How does a small protein hold a surface that mixes nonpolar side chains with arginines, acids and a histidine? Nonpolar patches reward close packing and exclude water, while charged groups want partners of opposite sign and punish like charges. A binder has to satisfy both demands at once, over a short distance. The surface here belongs to the Lcl C-terminal domain-containing protein from Betaproteobacteria, and the binder is a three-to-four-helix minibinder of 71 residues. Every pose and every verdict below is the expectation of a structure prediction model, not a measurement, and real binding may differ.

The target reads: MKASRYLFLLLLASAPVLAEQTCDTHTYPMSTPTERFTDNGDGTLTDNESGLMWMRCSLGQSWTGTSCSGSPNSYTWQAAQETAKVLNQHGGYANYTDWRMPHIPELAMIVERQCANPRINLVLFPATPASYFWTATGRRGKGMAAEGYLLSFGPEGAGHEQKEDLHYARLVRAGK

The starting binder, the first parent, reads: MTELERDIEELERAQKKLEEAEDNGAPSSELDKLEIEVLTAFIAVFGKLTPESAQTLRDHGMDPDDFEKPF

Backbone model:
Amino acid sequence: MKASRYLFLLLLASAPVLAEQTCDTHTYPMSTPTERFTDNGDGTLTDNESGLMWMRCSLGQSWTGTSCSGSPNSYTWQAAQETAKVLNQHGGYANYTDWRMPHIPELAMIVERQCANPRINLVLFPATPASYFWTATGRRGKGMAAEGYLLSFGPEGAGHEQKEDLHYARLVRAGK
Amino acid sequence: MTELERDIEELERAQKKLEEAEDNGAPSSELDKLEIEVLTAFIAVFGKLTPESAQTLRDHGMDPDDFEKPF
């Protein structure tokens, strides 16, 4: 007579590995120290070095008062610029109506050299994906007009992609 | 020599290298690499601008407000 042993199958649900940001204080000085920025209390930051004002959240997220909620949207190059235009026409953000996509050197000013995955200060810019973000800087040259420049907060750095490809965006304005 | 002055010299070198490659009819794969070099050097210069360093840019014949035009 066989001894009846119930086999309990342990279902090990593999949780997705959440990639953690890593920061190395020994190799690079901090490039975006929190003291450089003024928290305006309304989901925007003023960069006191450049005078630029940034939305703290990636386009498509919502400012909660302390962080950014929701998934960021991805956009074609033209759709990201049209979204900023529509926003400005419909009351703006934080009482400003001059939001725009940054040019590539402006976006580079918020890269945090001490950190990877993402390469940004997450205290200042919560929930930023480690991925490409569009810039307003179009690729120039004969036959190149279908591409725009972009910057990744992942390992890719600066690049160019087809304007019809979907990437993230973050908006900026000239501060006052 | 300041860090900004070194970055300006690198930008000028990268721009000249790309121009020479274009003039010599280099293949598009080489031009793409040189373009990224110019863009990287441009970011280093224009991503460091402060009011006090803008005069250094003008001294090198660069417009501190021309951050839209890497080429």
């Amino acid at each position: 007579m066989k001894a009846s042993r119930y086999l309990f199958l342990l279902l090990l649900a593999s949780a997705p590995v959440l990639a953690e940001q890593t920061c190395d204080t020994h190799t690079y000085p901090m490039s975006t120290p929190t003291e450089r920025f003024t928290d305006n209390g309304d989901g925007t930051l003023t960069d006191n070095e450049s005078g630029l004002m940034w939305m703290r959240c990636s386009l498509g997220q919502s400012w909660t008062g302390t962080s950014c909620s929701g998934s960021p949207n991805s956009y074609t190059w033209q759709a990201a610029q049209e979204t900023a235009k529509v926003l400005n026409q419909h009351g703006g953000y934080a009482n400003y109506t001059d939001w725009r996509m940054p040019h590539i050197p402006e976006l580079a000013m918020i890269v945090e050299r001490q950190c990877a995955n993402p390469r940004i200060n997450l205290v200042l810019f919560p929930a930023t994906p480690a991925s490409y973000f569009w810039t307003a800087t179009g690729r120039r040259g004969k036959g190149m007009a279908a591409e725009g420049y972009l910057l990744s907060f992942g390992p890719e750095g600066a690049g160019h992609e087809q304007k019809e490809d979907l990437h993230y965006a973050r908006l900026v304005r000239a501060g006052k | 020599m300041t860090e900004l002055e070194r970055d300006i010299e690198e930008l000028e070198r990268a721009q000249k290298k790309l121009e020479e490659a274009e003039d010599n009819g280099a293949p598009s794969s080489e031009l793409d690499k040189l373009e990224i070099e110019v863009l990287t050097a441009f970011i280093a210069v224009f991503g460091k601008l402060t009011p006090e360093s803008a005069q250094t840019l003008r001294d090198h014949g660069m417009d501190p407000d021309d951050f839209e035009k890497p080429f």

On the target, I104, P105, A108, M109, L151 and A158 offer nonpolar contact. R113, R139 and R140 bring positive charge, and E49 and E106 negative charge. For the starting binder, the model settles on no reliable placement, so none of its residues can yet be assigned a partner.

Take D32E and E35L together, both in the binder's helix 2. With no trusted pose, the old residues have no known contacts. Does the D32E, E35L variant bind the target more tightly than the parent does? No, less tightly, by prediction. The new side chains have no dependable contacts either, so the model offers no structural reason. The parent stays as it was.

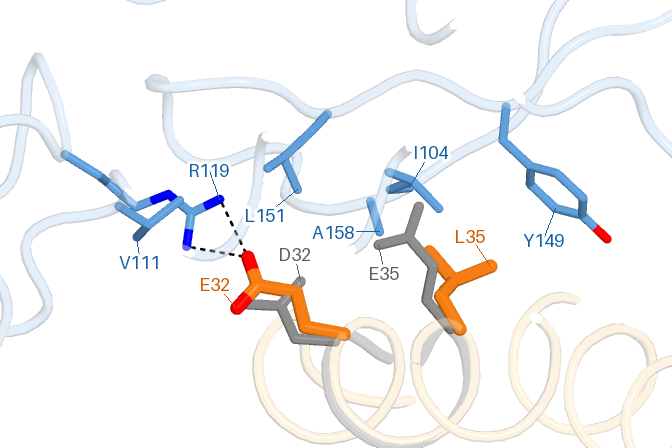
Close-up of D32E and E35L, with the old side chains gray, the new ones orange and the target's residues blue, among them I104, Y149 and A158; the old binder is laid onto the new pose. Here and below, any dashes link polar atoms that lie close in one sampled model; only those that persist from model to model count as bonds in the text.

Now try F42I in helix 2 with K69D in the loop near the end of the chain. Neither old residue has a known partner. If we make both substitutions, do we lose affinity? No, we gain it, and the predicted gain is large. A credible pose appears, in which I42 packs against the target's P105 and D69 forms a salt bridge with its R140. Swapping a positive charge for a negative one beside an arginine is a plausible help, though the pair was never separated. This variant becomes the parent.

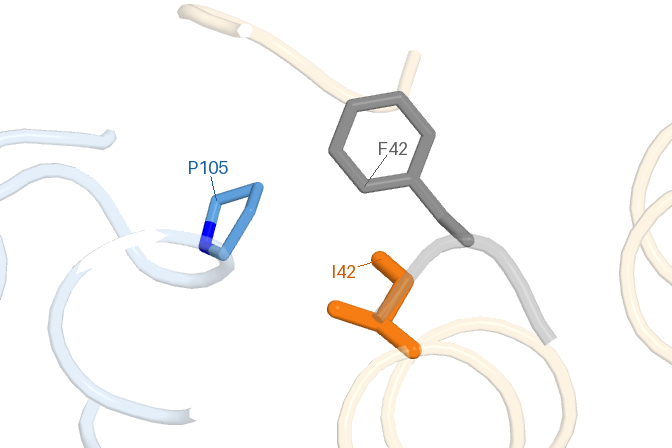
Close-up of F42I beside the target's P105.

In the new parent, I42 packs on P105, and E68, in helix 4, packs on H103. Claim: the I42A, E68R variant is a better binder than the parent. Agree or disagree? Disagree; it is predicted to bind worse. R68 does gain a salt bridge with the target's E106, but it also lies near R100, a like charge, and A42 keeps only a faint touch on P105. The whole pose shifts, and E3 loses its salt bridge with R113. The smaller alanine probably gives up useful packing, but the shift blurs the cause. The parent is kept.

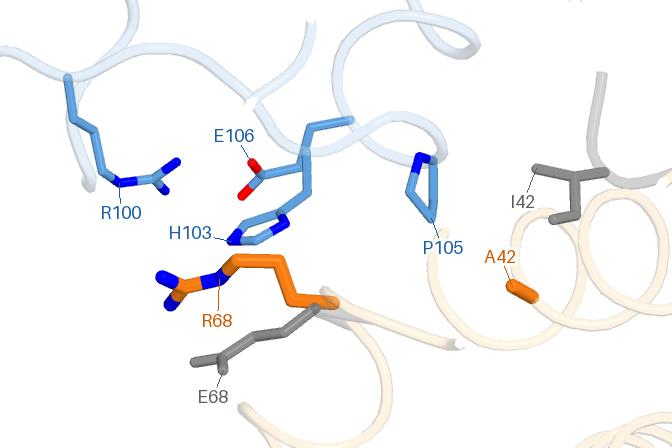
Close-up of E68R and I42A, with the target's R100, H103, P105 and E106.

F46, in helix 2, packs on the target's P105 and M109, while D65, in helix 4, makes only slight contact with E49, S50 and G51. What's the binding verdict on F46I with D65E? Unfavorable: much weaker binding is predicted. I46 still reaches P105 and M109 and adds A108, while E65 touches nothing steadily. The contact list therefore explains little; the loss of an aromatic ring at 46 is one possible reason. The parent is unchanged.

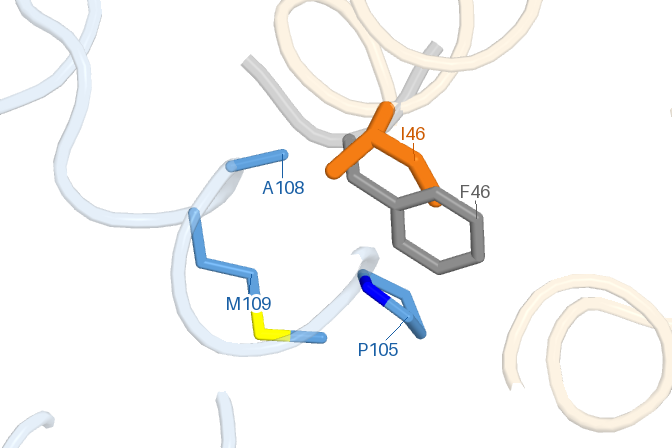
Close-up of F46I, with the target's P105, A108 and M109.

Three substitutions come next: D32E, G47D and P70R. D32 forms a salt bridge with the target's R139 and a hydrogen bond to H160. G47, at the end of helix 2, uses its backbone to hydrogen-bond with S31, and P70 packs on I104 and P105. Does this variant bind the target more tightly than the parent does? No, far less tightly, in the model's view. The reliable pose disappears, so there are no new contacts to read. Putting a charged arginine where proline met nonpolar residues may hurt, but the three changes can't be told apart. The parent remains.

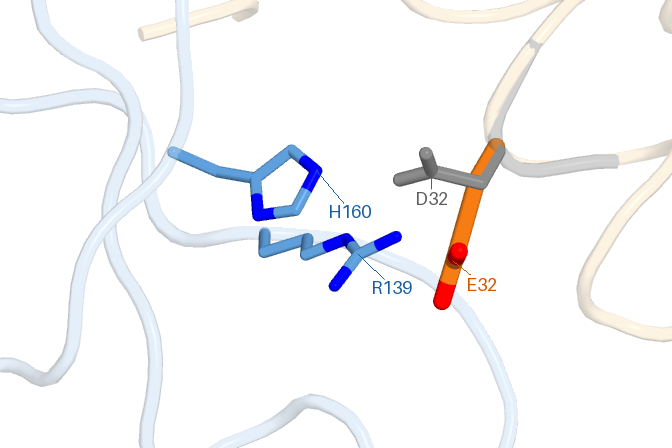
Close-up of D32E, with the target's R139 and H160, the variant laid onto the earlier design's pose.

Return to position 68, this time alone. The parent's E68 packs on H103 and has the acidic E106 in its neighborhood. If we make E68Y, do we lose affinity? No, we are predicted to gain it. Y68 packs on H103, P105 and E106, hydrogen-bonds to E106, and makes a backbone hydrogen bond to T137. An uncharged aromatic side chain that can also hydrogen-bond seems to suit this mixed spot better than an acid. D32's hydrogen bond to H160 and L49's backbone bond to R36 drop out, as they did with F46I and D65E, so those losses alone can't account for that earlier failure. E68Y is carried forward.

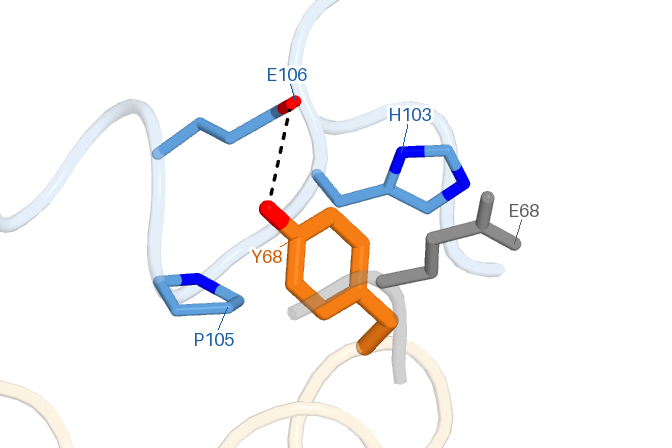
Close-up of E68Y, with the target's H103, P105 and E106.

Next come Q15K in helix 1, P51E in the loop after helix 2, and S53T in helix 3. Q15 and S53 have no steady contact with the target; P51 packs on its E49. Claim: this variant is a better binder than the parent. Agree or disagree? Agree, it is predicted to bind better. E51 now makes a backbone hydrogen bond to E49, while K15 and T53 still touch nothing. Nearby, L49 gains packing on E49 and S50, and L39 on I104. Proline's backbone has no N–H to offer, so replacing it may ease the loop into place, but the three changes share the credit. All three enter the parent.

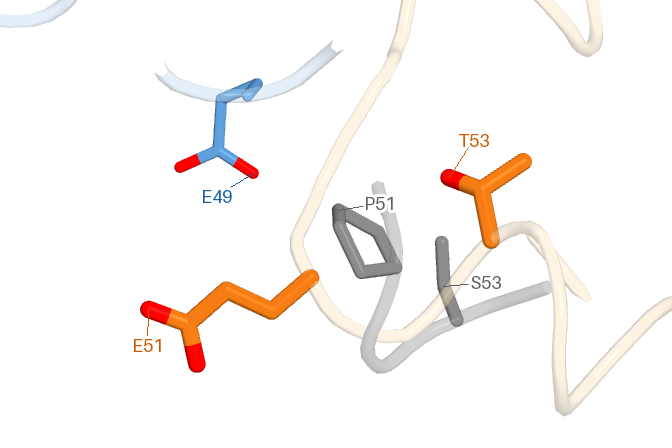
Close-up of P51E and S53T, with the target's E49.

D65, in helix 4, has no steady contact in this parent. What's the binding verdict on D65E by itself? Indifferent: no real change is predicted. E65 touches nothing either, and the charge is the same, so there is little to alter. That makes F46I the likelier culprit in the earlier pair, though the parent was different then. D65 stays.

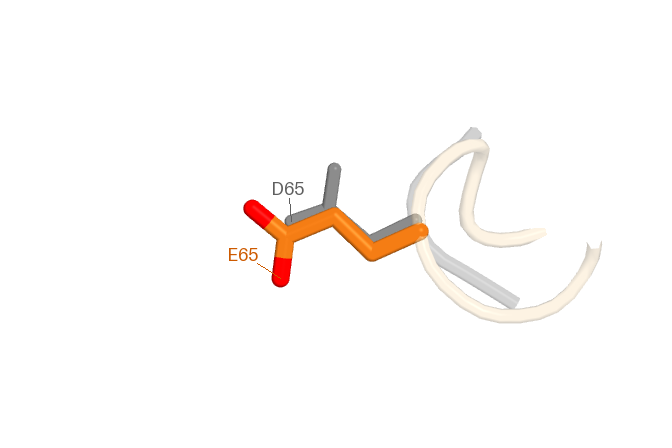
Close-up of D65E, where no target residue is close enough to be drawn.

L39, in helix 2, packs on the target's I104, Y149 and A158. L49, in the following loop, packs on R36, E49, S50 and M109. Does the L39R, L49F variant bind the target more tightly than the parent does? No, far less tightly, as modelled. No trustworthy pose survives. A charged arginine is a poor match for the largely nonpolar surroundings of position 39, which may be enough, but the effect of L49F is not isolated. The parent holds.

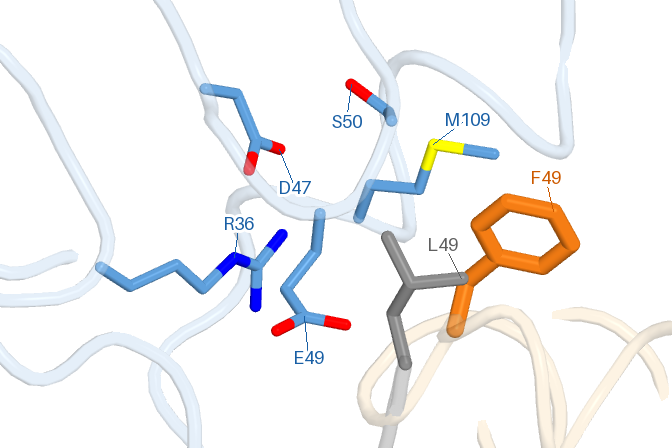
Close-up of L49F, with the target's R36, E49, S50 and M109 among the residues drawn, the variant laid onto the earlier design's pose.

Consider two aromatic residues exchanged for a larger one: F46W and Y68W. F46 packs on P105 and M109; Y68 packs on H103, P105 and E106, and hydrogen-bonds to E106. If we make both substitutions, do we lose affinity? Yes, affinity is predicted to fall steeply. The model no longer finds a dependable pose. Tryptophan is bulkier than either residue it replaces, so crowding is a reasonable guess, with no way to say at which position. The parent is retained.

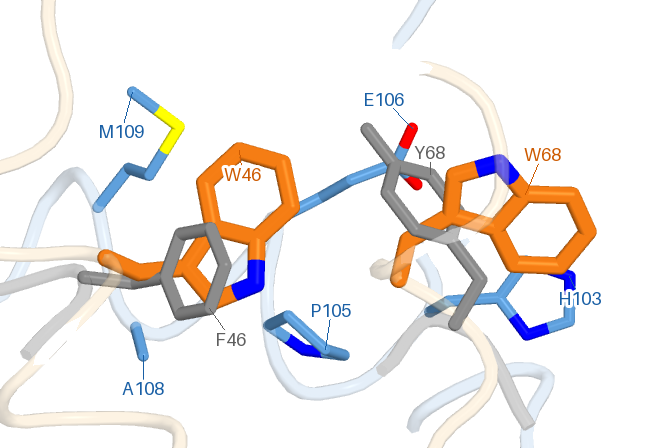
Close-up of Y68W and F46W, with the target's H103, P105, E106, A108 and M109.

Now L39E, with F46Y. L39 still packs on I104, Y149 and A158, and F46 on P105 and M109. Claim: this variant is a better binder than the parent. Agree or disagree? Disagree; it is predicted to bind far worse. Again the pose is lost. Glutamate, like arginine before it, brings charge to a position that has been meeting mostly nonpolar surface, which probably costs binding, though F46Y may contribute. The parent does not change.

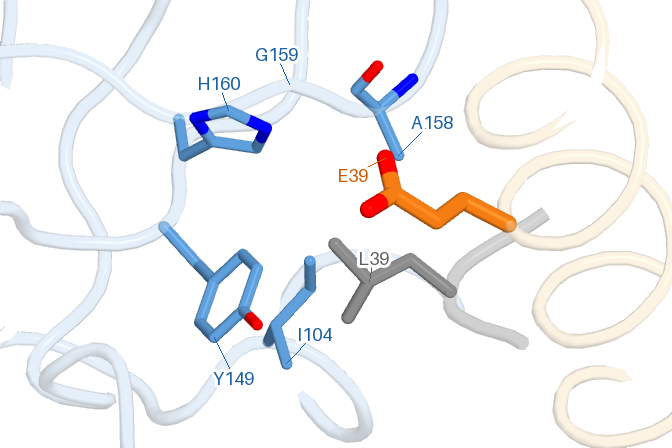
Close-up of L39E, with the target's I104, Y149, A158, G159 and H160.

Three acids sit opposite three arginines: E3 bridges to R113, D32 to R139 and D69 to R140. D32 also hydrogen-bonds to H160. What's the binding verdict on E3R, D32E and D69I together? Unfavorable: far weaker binding is predicted, and no firm pose remains. E3R sets like charges against each other and D69I removes a charge, so lost electrostatic pairing is the natural suspicion. D32E keeps its charge, and its share is unknown. The parent is kept.

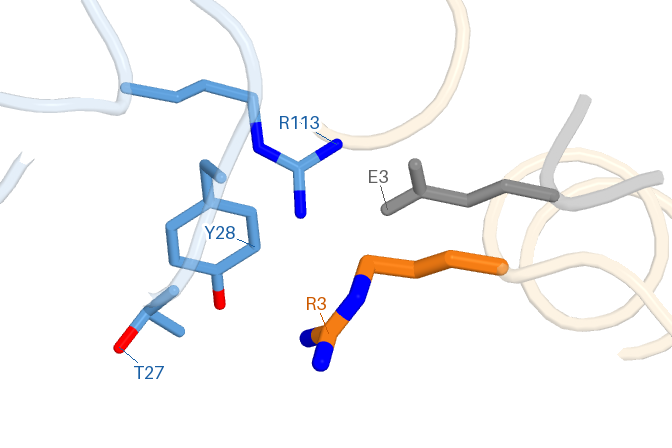
Close-up of E3R, with the target's T27, Y28 and R113.

T50, in the loop after helix 2, makes only light contact with the target's E49. Does the T50Y variant bind the target more tightly than the parent does? No, far less tightly, according to the prediction. Y50 actually gains packing, on E49, S50 and M109. But its neighbor L49 loses its packing on S50 and M109, and K48 loses its contact with R113. The large ring seems to displace neighbors that were doing the work, a reminder that more contact at one residue need not help the whole. T50 stays in the parent.

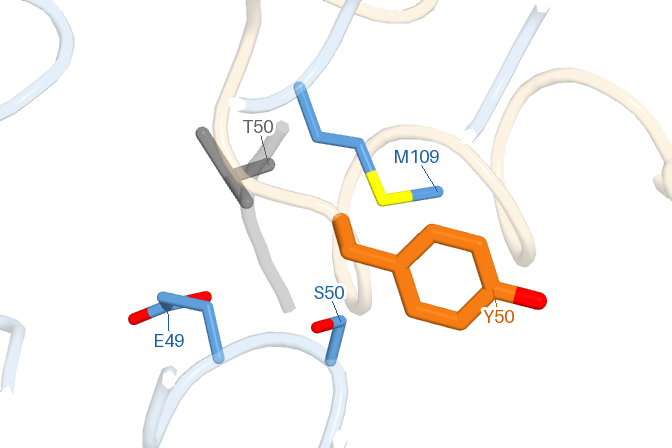
Close-up of T50Y, with the target's E49, S50 and M109, the old binder laid onto the new pose.

F46Y returns, now with E22Q in helix 1. E22 has no steady target contact; F46 packs on P105 and M109. If we make both, do we lose affinity? Yes, affinity is predicted to fall, though less drastically than with L39E alongside. Y46 keeps both packing partners, Q22 still touches nothing, and Y68 loses its hydrogen bond to E106. An added hydroxyl may sit poorly at this nonpolar contact, but the evidence is indirect. F46 remains in the parent.

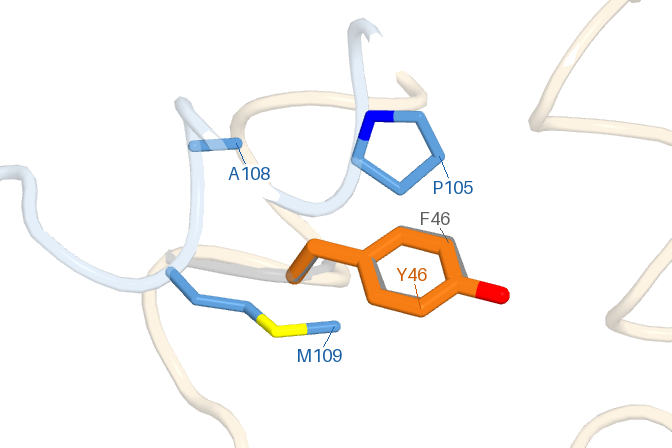
Close-up of F46Y, with the target's P105, A108 and M109.

E35, in helix 2, forms a salt bridge with the target's R139 and both hydrogen-bonds to and packs on Y149. I36, beside it, packs on G159 and H160. Claim: the E35T, I36V variant is a better binder than the parent. Agree or disagree? Disagree; by prediction it binds far worse, with no convincing pose. Threonine has no charge to pair with R139, a likely loss, while the smaller valine may add to it. The parent stands.

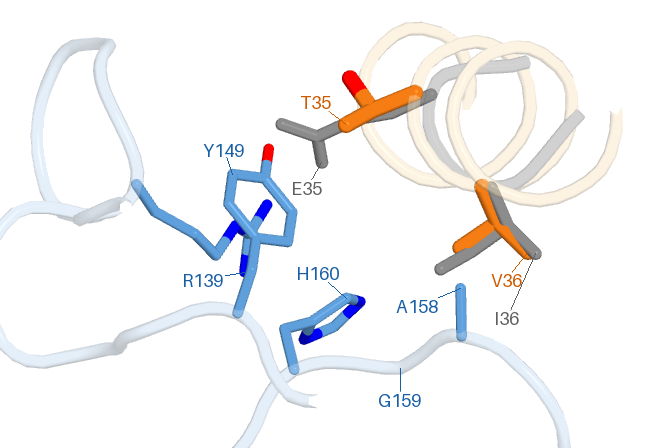
Close-up of E35T and I36V, with the target's R139, Y149, A158, G159 and H160.

Position 35 changes again, in E3D, E35W and I42L. E3 pairs with R113, E35 with R139 and Y149, and I42 now only grazes I104 and P105. What's the binding verdict? Unfavorable: much weaker binding is predicted, and the pose dissolves. Tryptophan, like threonine, cannot supply the negative charge that faces R139, which may be the main cost. E3D and I42L are milder changes, but they are not cleared. The parent is unaltered.

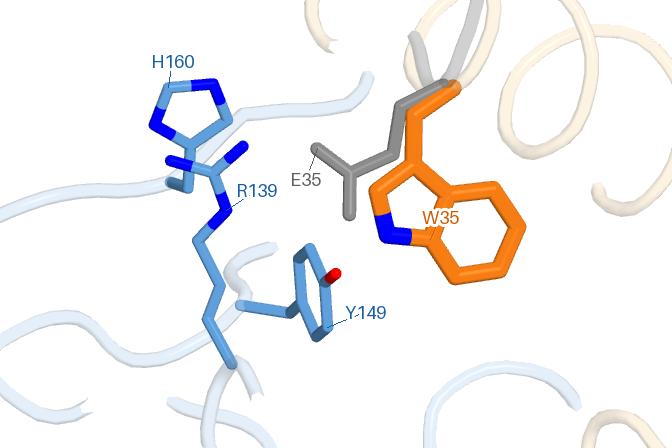
Close-up of E35W, with the target's R139, Y149 and H160, the variant laid onto the earlier design's pose.

D23, near the end of helix 1, has no steady contact with the target. Does the D23E variant bind the target more tightly than the parent does? No, just as tightly, as far as the model can tell. E23 also touches nothing and carries the same charge, so a neutral result is unsurprising. The parent keeps D23.

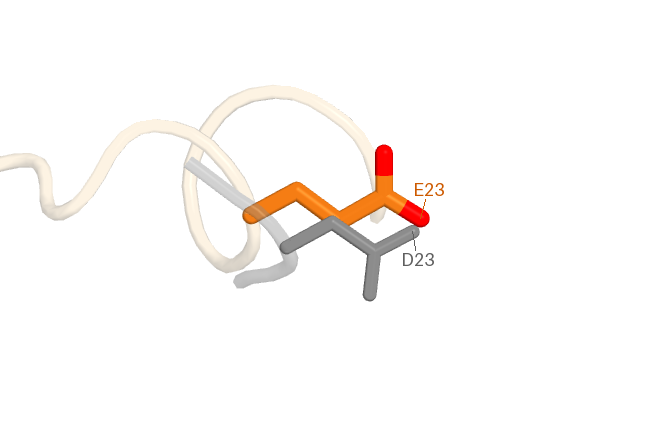
Close-up of D23E, where no target residue is close enough to be drawn.

Which design is best overall? It is the parent that emerged from Q15K, P51E and S53T, which also carries F42I, K69D and E68Y. It is predicted to be far better than the start, with a confident interface, and it reads: MTELERDIEELERAKKKLEEAEDNGAPSSELDKLEIEVLTAIIAVFGKLTEETAQTLRDHGMDPDDFYDPF

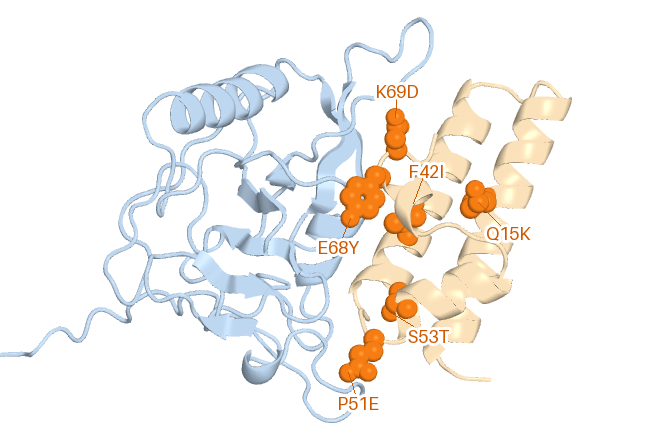
The whole final complex, with the target pale blue, the binder pale orange, and the side chains that differ from the start shown as orange spheres.

What, then, does this target want from a binder? The predictions favor a nonpolar strip along helix 2, flanked by acids. L39 meets I104, Y149 and A158, I43 meets A108, L151 and A158, and F46 meets P105 and M109. Position 39 should stay nonpolar: both charged replacements fared badly, though each had company. Position 46 favors phenylalanine; isoleucine, tyrosine and tryptophan all appeared in weaker variants, none tested alone.

Around that strip, the target's arginines call for negative charge: E3 for R113, D32 and E35 for R139, D69 for R140. Losing or reversing these charges accompanied large predicted losses, always in combinations. D32E never appeared in an improved variant either, so aspartate is the safer choice there, even though the charge is the same.

At position 68, tyrosine has the clearest support, since E68Y improved the prediction by itself; arginine and tryptophan did worse in combinations. In the loop, L49 should be left room to pack on R36, E49, S50 and M109, so position 50 should stay small, as T50Y alone showed. K48 lies close to R113 with the same charge, an untested spot worth a question of its own. Changes that keep the charge at D23 and D65, away from the interface, make little predicted difference. Above all, avoid charge on the nonpolar strip, positive charge facing the arginines, and bulk that pushes good neighbors aside.